Designing a minibinder against peptidyl-tRNA hydrolase

The target was peptidyl-tRNA hydrolase from Panagrolaimus sp. PS1159: MGGFISLFWPTNTPSIKEPDYNSVENEVIGGDMGASVSTVTRQSGRTHKMVFVANMELGMGKGKLAAQVGHACLGVYRFAMNSSEGKAAINSWTRRGEVKIVVKGNTTQHLSELYKKAKKLQLYAYLQLYAYLVQDAGYTQIPAGSRTVLGVFGPVEDVDQVTGDLKLL

The starting design was a minibinder of 67 residues: PNPEEFEVYSEVARIILRAAENGREIRVKDPKNADEPGAEVKVVKDPETALEVATEFLEEAIRRYRQ

The site was a largely helical patch of the target that combined lysines (K116, K117, K120), nonpolar residues (L121, L123, A125, L127), two tyrosines (Y124, Y126) and the polar Q161. The binder met it with its first helix, its first strand and nearby loops. All structures and changes in binding described here were computed predictions, and none was checked by experiment.

Trial 1. I15->F enlarged a residue of the binder's first helix that rested against target L127 and Q161. The variant ranked worse than the starting design. It could not be placed reliably on the target, perhaps because a rigid ring needed more room than isoleucine.

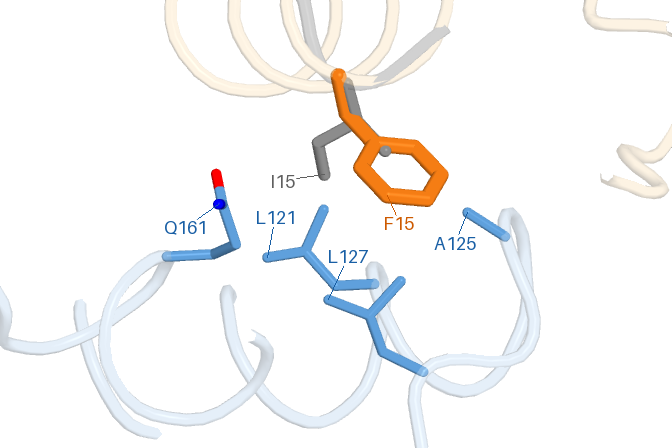
I15->F laid onto the earlier pose, with the old side chain gray, the new one orange, and target L121, A125, L127 and Q161 blue. In every panel, a dashed line is a polar contact in that particular model; the description keeps to bonds found in a majority of the models.

Trial 2. R27->H changed a first-strand arginine that only grazed target A125 and Y126. It ranked worse. The binding pose became uncertain, which such light original contacts did little to explain.

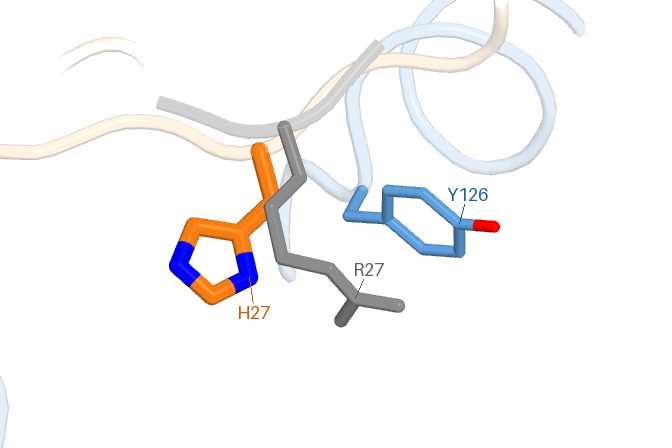
R27->H beside target Y126.

Trial 3. A34->D put an acid in place of a binder loop alanine that lay against target Y124. The design ranked worse, and no dependable pose emerged. A carboxylate is costly to strip of water and may have suited the tyrosine ring less than a methyl group did.

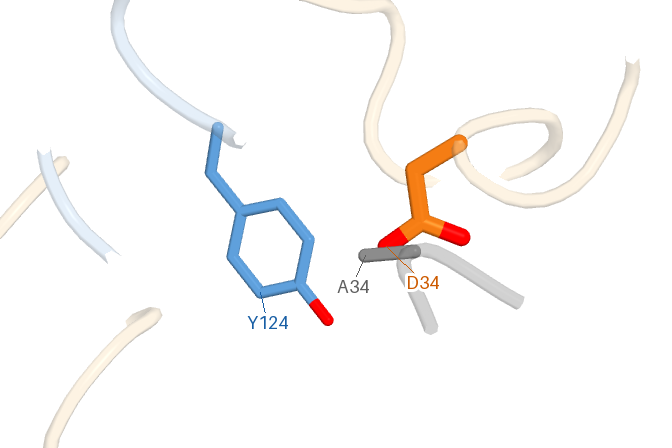
A34->D beside target Y124.

Trial 4. E11->Y replaced a first-helix glutamate that touched target K117. This variant ranked worse. Its placement was unsettled, so one could only infer that a bulky ring fitted here less well than a slender polar chain.

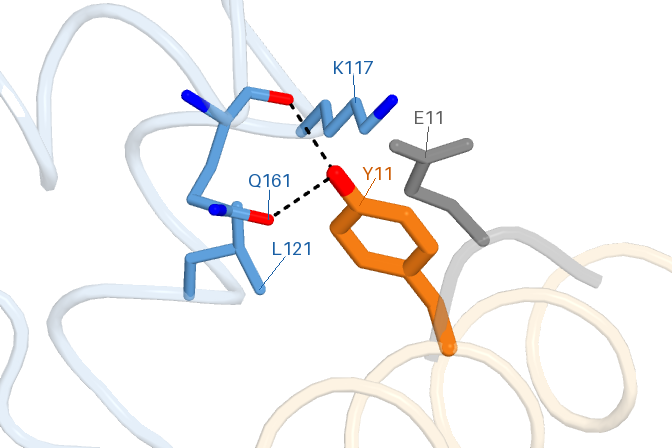
E11->Y with target K117, L121 and Q161.

Trial 5. D35->W exchanged a binder loop aspartate, in faint contact with target Y124, for the largest aromatic residue. The result ranked worse and had no trustworthy pose. The indole may have crowded the loop or disturbed its shape.

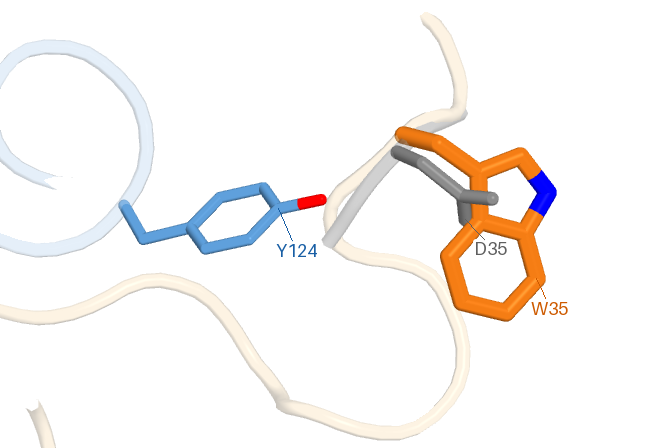
D35->W laid onto the earlier pose, near target Y124.

Trial 6. R27->M removed the charge from the strand residue that skimmed target A125 and Y126. It ranked about the same and was not kept. Methionine settled against Y126, suggesting that the charge was dispensable and that closer contact here added little.

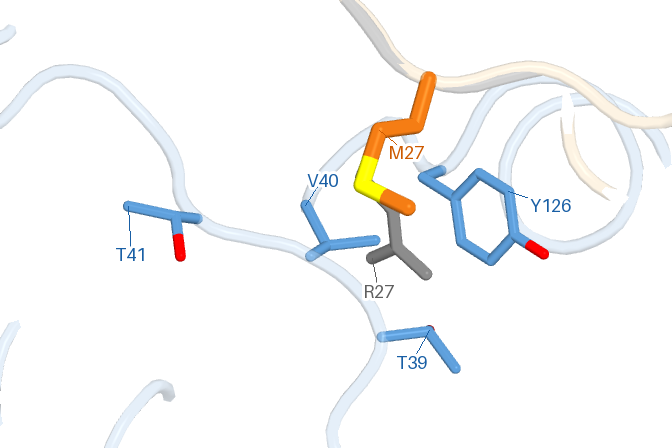
R27->M with target T39, V40, T41 and Y126, the old binder laid onto the new pose.

Trial 7. R27->Y gave the same position, at the fringe of target A125 and Y126, a phenol ring. The ranking was essentially unchanged, and arginine stayed. The pose shifted and the tyrosine met target V37 and Y126, so new contacts alone did not guarantee a better design.

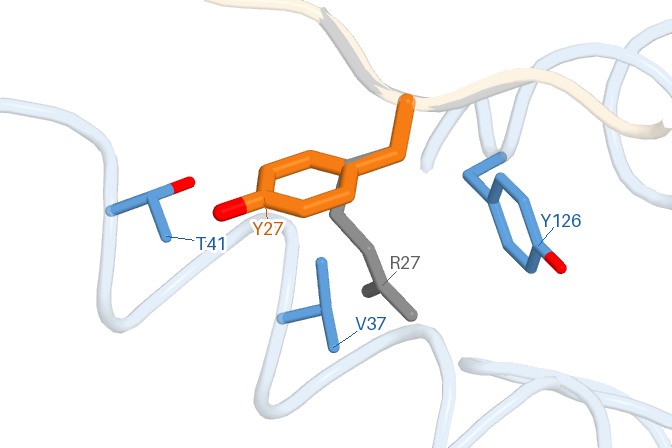
R27->Y with target V37, T41 and Y126, the old binder laid onto the new pose.

Trial 8. V8->L lengthened a first-helix residue seated against target K120 and Y124. It ranked about level with the best design so far and was set aside. Leucine kept both partners, so the spot apparently tolerated an extra carbon, although binder R24 lost its salt bridge to target E157.

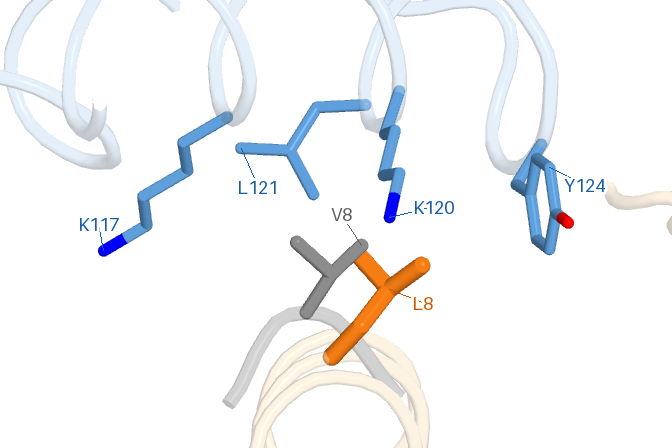
V8->L with target K117, K120, L121 and Y124.

Trial 9. V28->F enlarged the first-strand valine that pressed on target A125. The replacement ranked worse, leaving the pose in doubt. Valine against alanine implied a close approach of the two chains, probably too close for a phenyl ring.

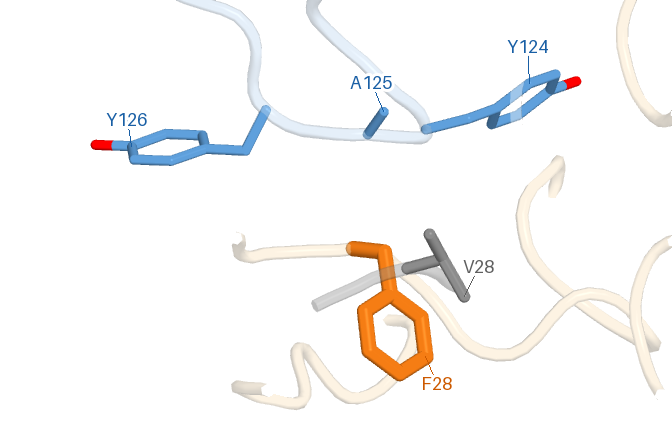
V28->F with target Y124, A125 and Y126.

Trial 10. K29->Y altered a first-strand lysine that lay along target L123 and Y126 and shared a backbone hydrogen bond with Y124. It ranked worse, with no reliable placement. Tyrosine has the same backbone groups, so the likelier problem was a stiff, broad side chain where a flexible one had fitted.

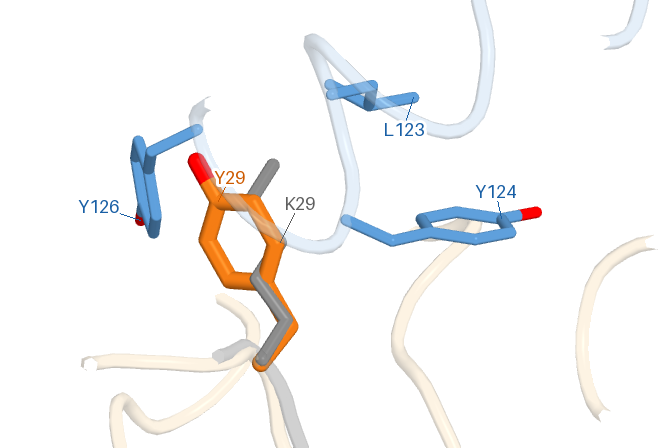
K29->Y laid onto the earlier pose, with target L123, Y124 and Y126.

Trial 11. A34->H placed an imidazole ring where the binder's alanine met target Y124. This design ranked worse. No clear pose was found, and since histidine is mostly neutral, size now seemed a better explanation than charge alone.

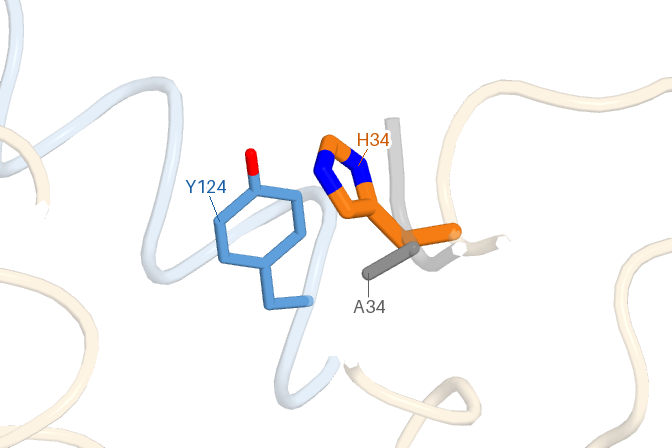
A34->H laid onto the earlier pose, near target Y124.

Trial 12. R27->G deleted the side chain that brushed target A125 and Y126. The variant ranked worse and lacked a convincing pose. Glycine may have loosened the strand. Alternatively, the position may have needed reach, which arginine, methionine and tyrosine offered more than histidine or glycine.

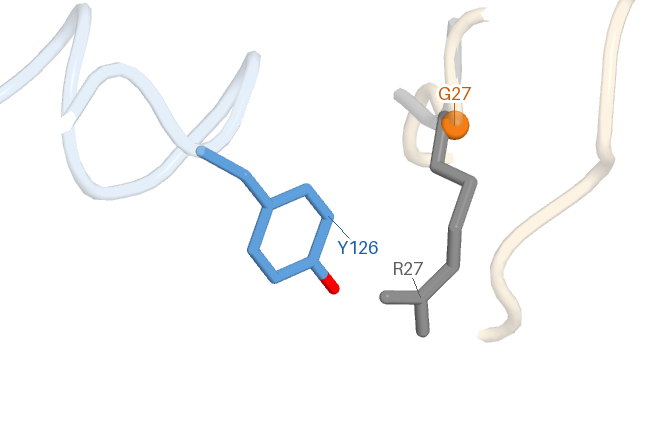
R27->G laid onto the earlier pose, near target Y126.

Trial 13. A34->F substituted a phenyl side chain for the methyl group touching target Y124. It ranked worse. Aromatic rings can stack, but no credible pose supported that here, and space was plausibly lacking.

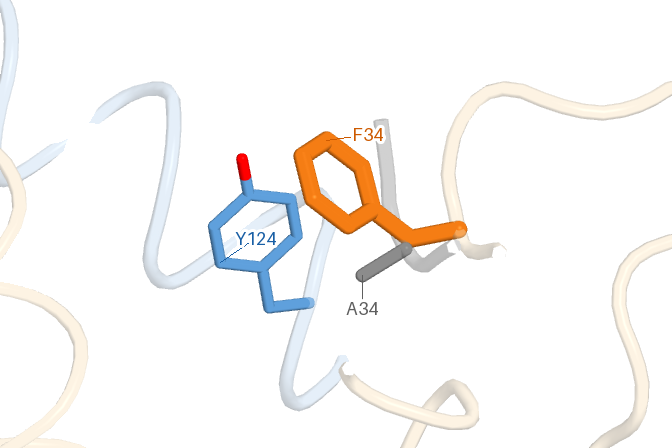
A34->F laid onto the earlier pose, near target Y124.

Trial 14. A34->L brought a branched aliphatic chain to the same contact with target Y124. It too ranked worse, with an uncertain pose. Acidic, polar, aromatic and aliphatic replacements had all lost to alanine, pointing to a size limit. The starting design remained the best design so far.

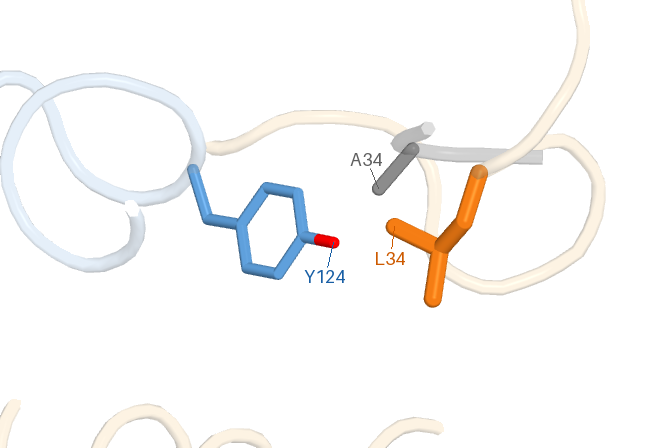
A34->L laid onto the earlier pose, near target Y124.

Trial 15. Y9->M replaced a first-helix tyrosine that leaned on target Y124. The variant ranked far better and became the best design so far. Methionine still touched Y124, which now also contacted binder V12 and formed hydrogen bonds with binder D35 and R64. The slimmer, flexible chain probably let the target's ring settle more closely into the binder.

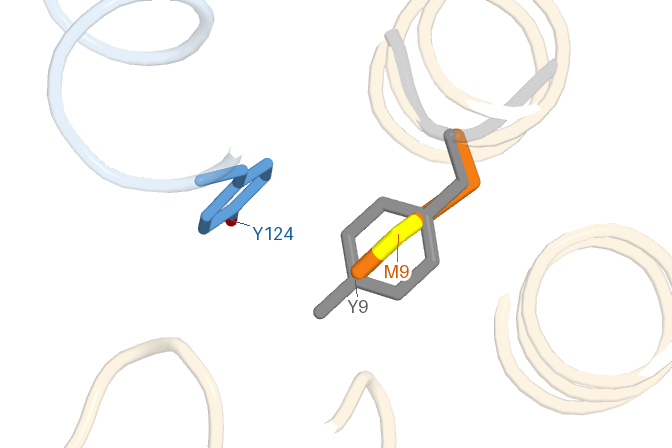
Y9->M with target Y124, the old binder laid onto the new pose.

Trial 16. F57->W, made with M9 in place, enlarged a second-helix residue that had no consistent contact with the target. It ranked far better and was carried forward. Tryptophan reached target Y124, and binder V8 gained contact with target K117, while M9 lost its contact with Y124 and R64 lost its hydrogen bond. The broad indole may have given Y124 a better surface than the interactions it displaced.

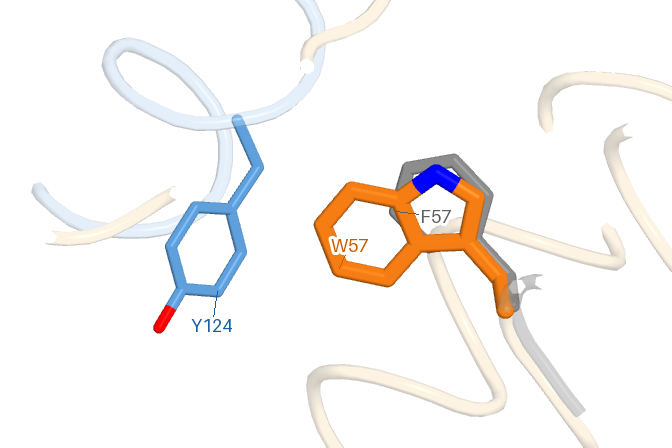
F57->W beside target Y124.

Trial 17. E11->Q neutralized the first-helix glutamate, which in the design carrying M9 and W57 rested on target L121. This replacement ranked better and was retained. Glutamine kept that contact, lay against target K117, and hydrogen bonded to K117 and to both the side chain and backbone of target Q161. Unlike a carboxylate, an amide can donate hydrogen bonds as well as accept them, which likely helped it link these partners without tyrosine's bulk.

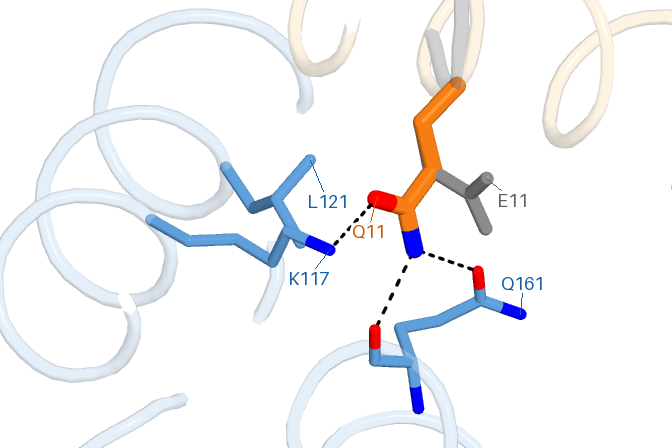
E11->Q with target K117, L121 and Q161, the old binder laid onto the new pose.

Trial 18. E25->V changed a binder loop glutamate that made no lasting contact with the target. It ranked far worse than the best design so far and was discarded. Valine made no steady contact either, yet the binder took a different pose. Direct contacts did not explain the loss, though a beta-branched residue might have reshaped the loop.

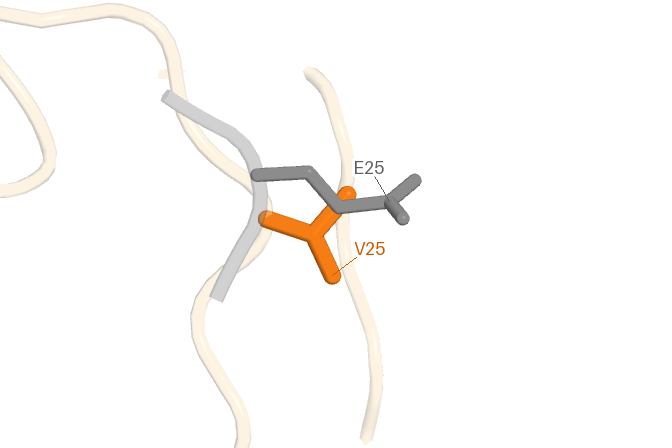
E25->V, the old binder laid onto the new pose, with no target residue near enough to draw.

Trial 19. K29->R exchanged one long cation for another where the binder's lysine touched target Y126 and hydrogen bonded to the backbones of L123 and Y124. The two designs ranked about equally, so lysine stayed. Arginine preserved those bonds and spread across L123, Y124 and Y126, suggesting that either flexible chain could serve.

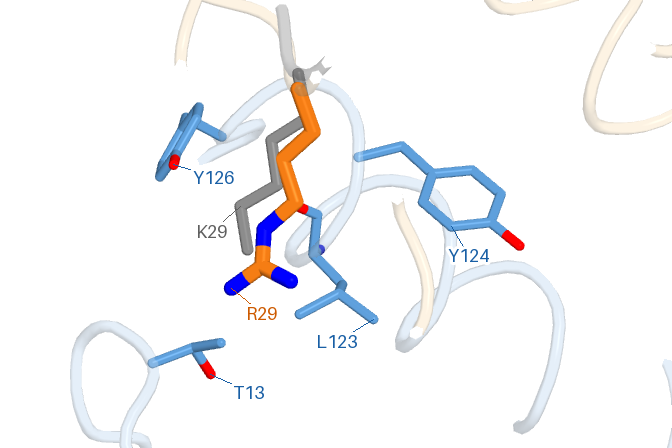
K29->R with target T13, L123, Y124 and Y126.

The best design overall came from trial 17 and carried Y9->M + E11->Q + F57->W. It ranked far better than the start, and its interface was predicted with confidence.

Its sequence was: PNPEEFEVMSQVARIILRAAENGREIRVKDPKNADEPGAEVKVVKDPETALEVATEWLEEAIRRYRQ

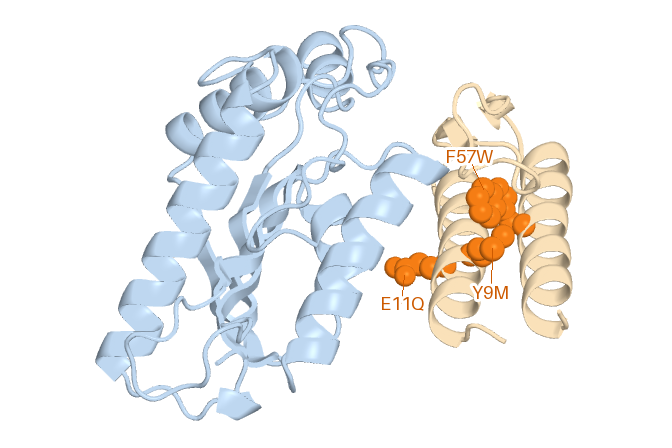
The final complex, with the target pale blue, the binder pale orange and the side chains that differ from the start as orange spheres.

The predictions favored, above all, a close fit around target Y124. Binder V8, V12, A34 and W57 supplied nonpolar surface for it, while D35 hydrogen bonded to it and formed a salt bridge with target K120. The largest gains came from a flexible methionine at position 9 and then a broad tryptophan at 57, which was tested only alongside M9.

Along the binder's first helix, the favored design had a neutral amide at 11 linking target K117 and Q161, an acid at 7 paired with K117, and isoleucine at 15 against L127 and Q161. On the first strand, the predictions favored a compact valine at 28 against target A125, and lysine or arginine at 29, bonded to the target backbone. Binder R27, K29 and V41 covered target Y126, with methionine or tyrosine also tolerated at 27.

The predictions argued against anything larger than alanine at binder position 34, the aromatic replacements tried at 11, 15, 28, 29 and 35, and glycine or histidine at 27, all judged on the starting design. They also strongly disfavored valine at 25, even though that position had no steady contact with the target.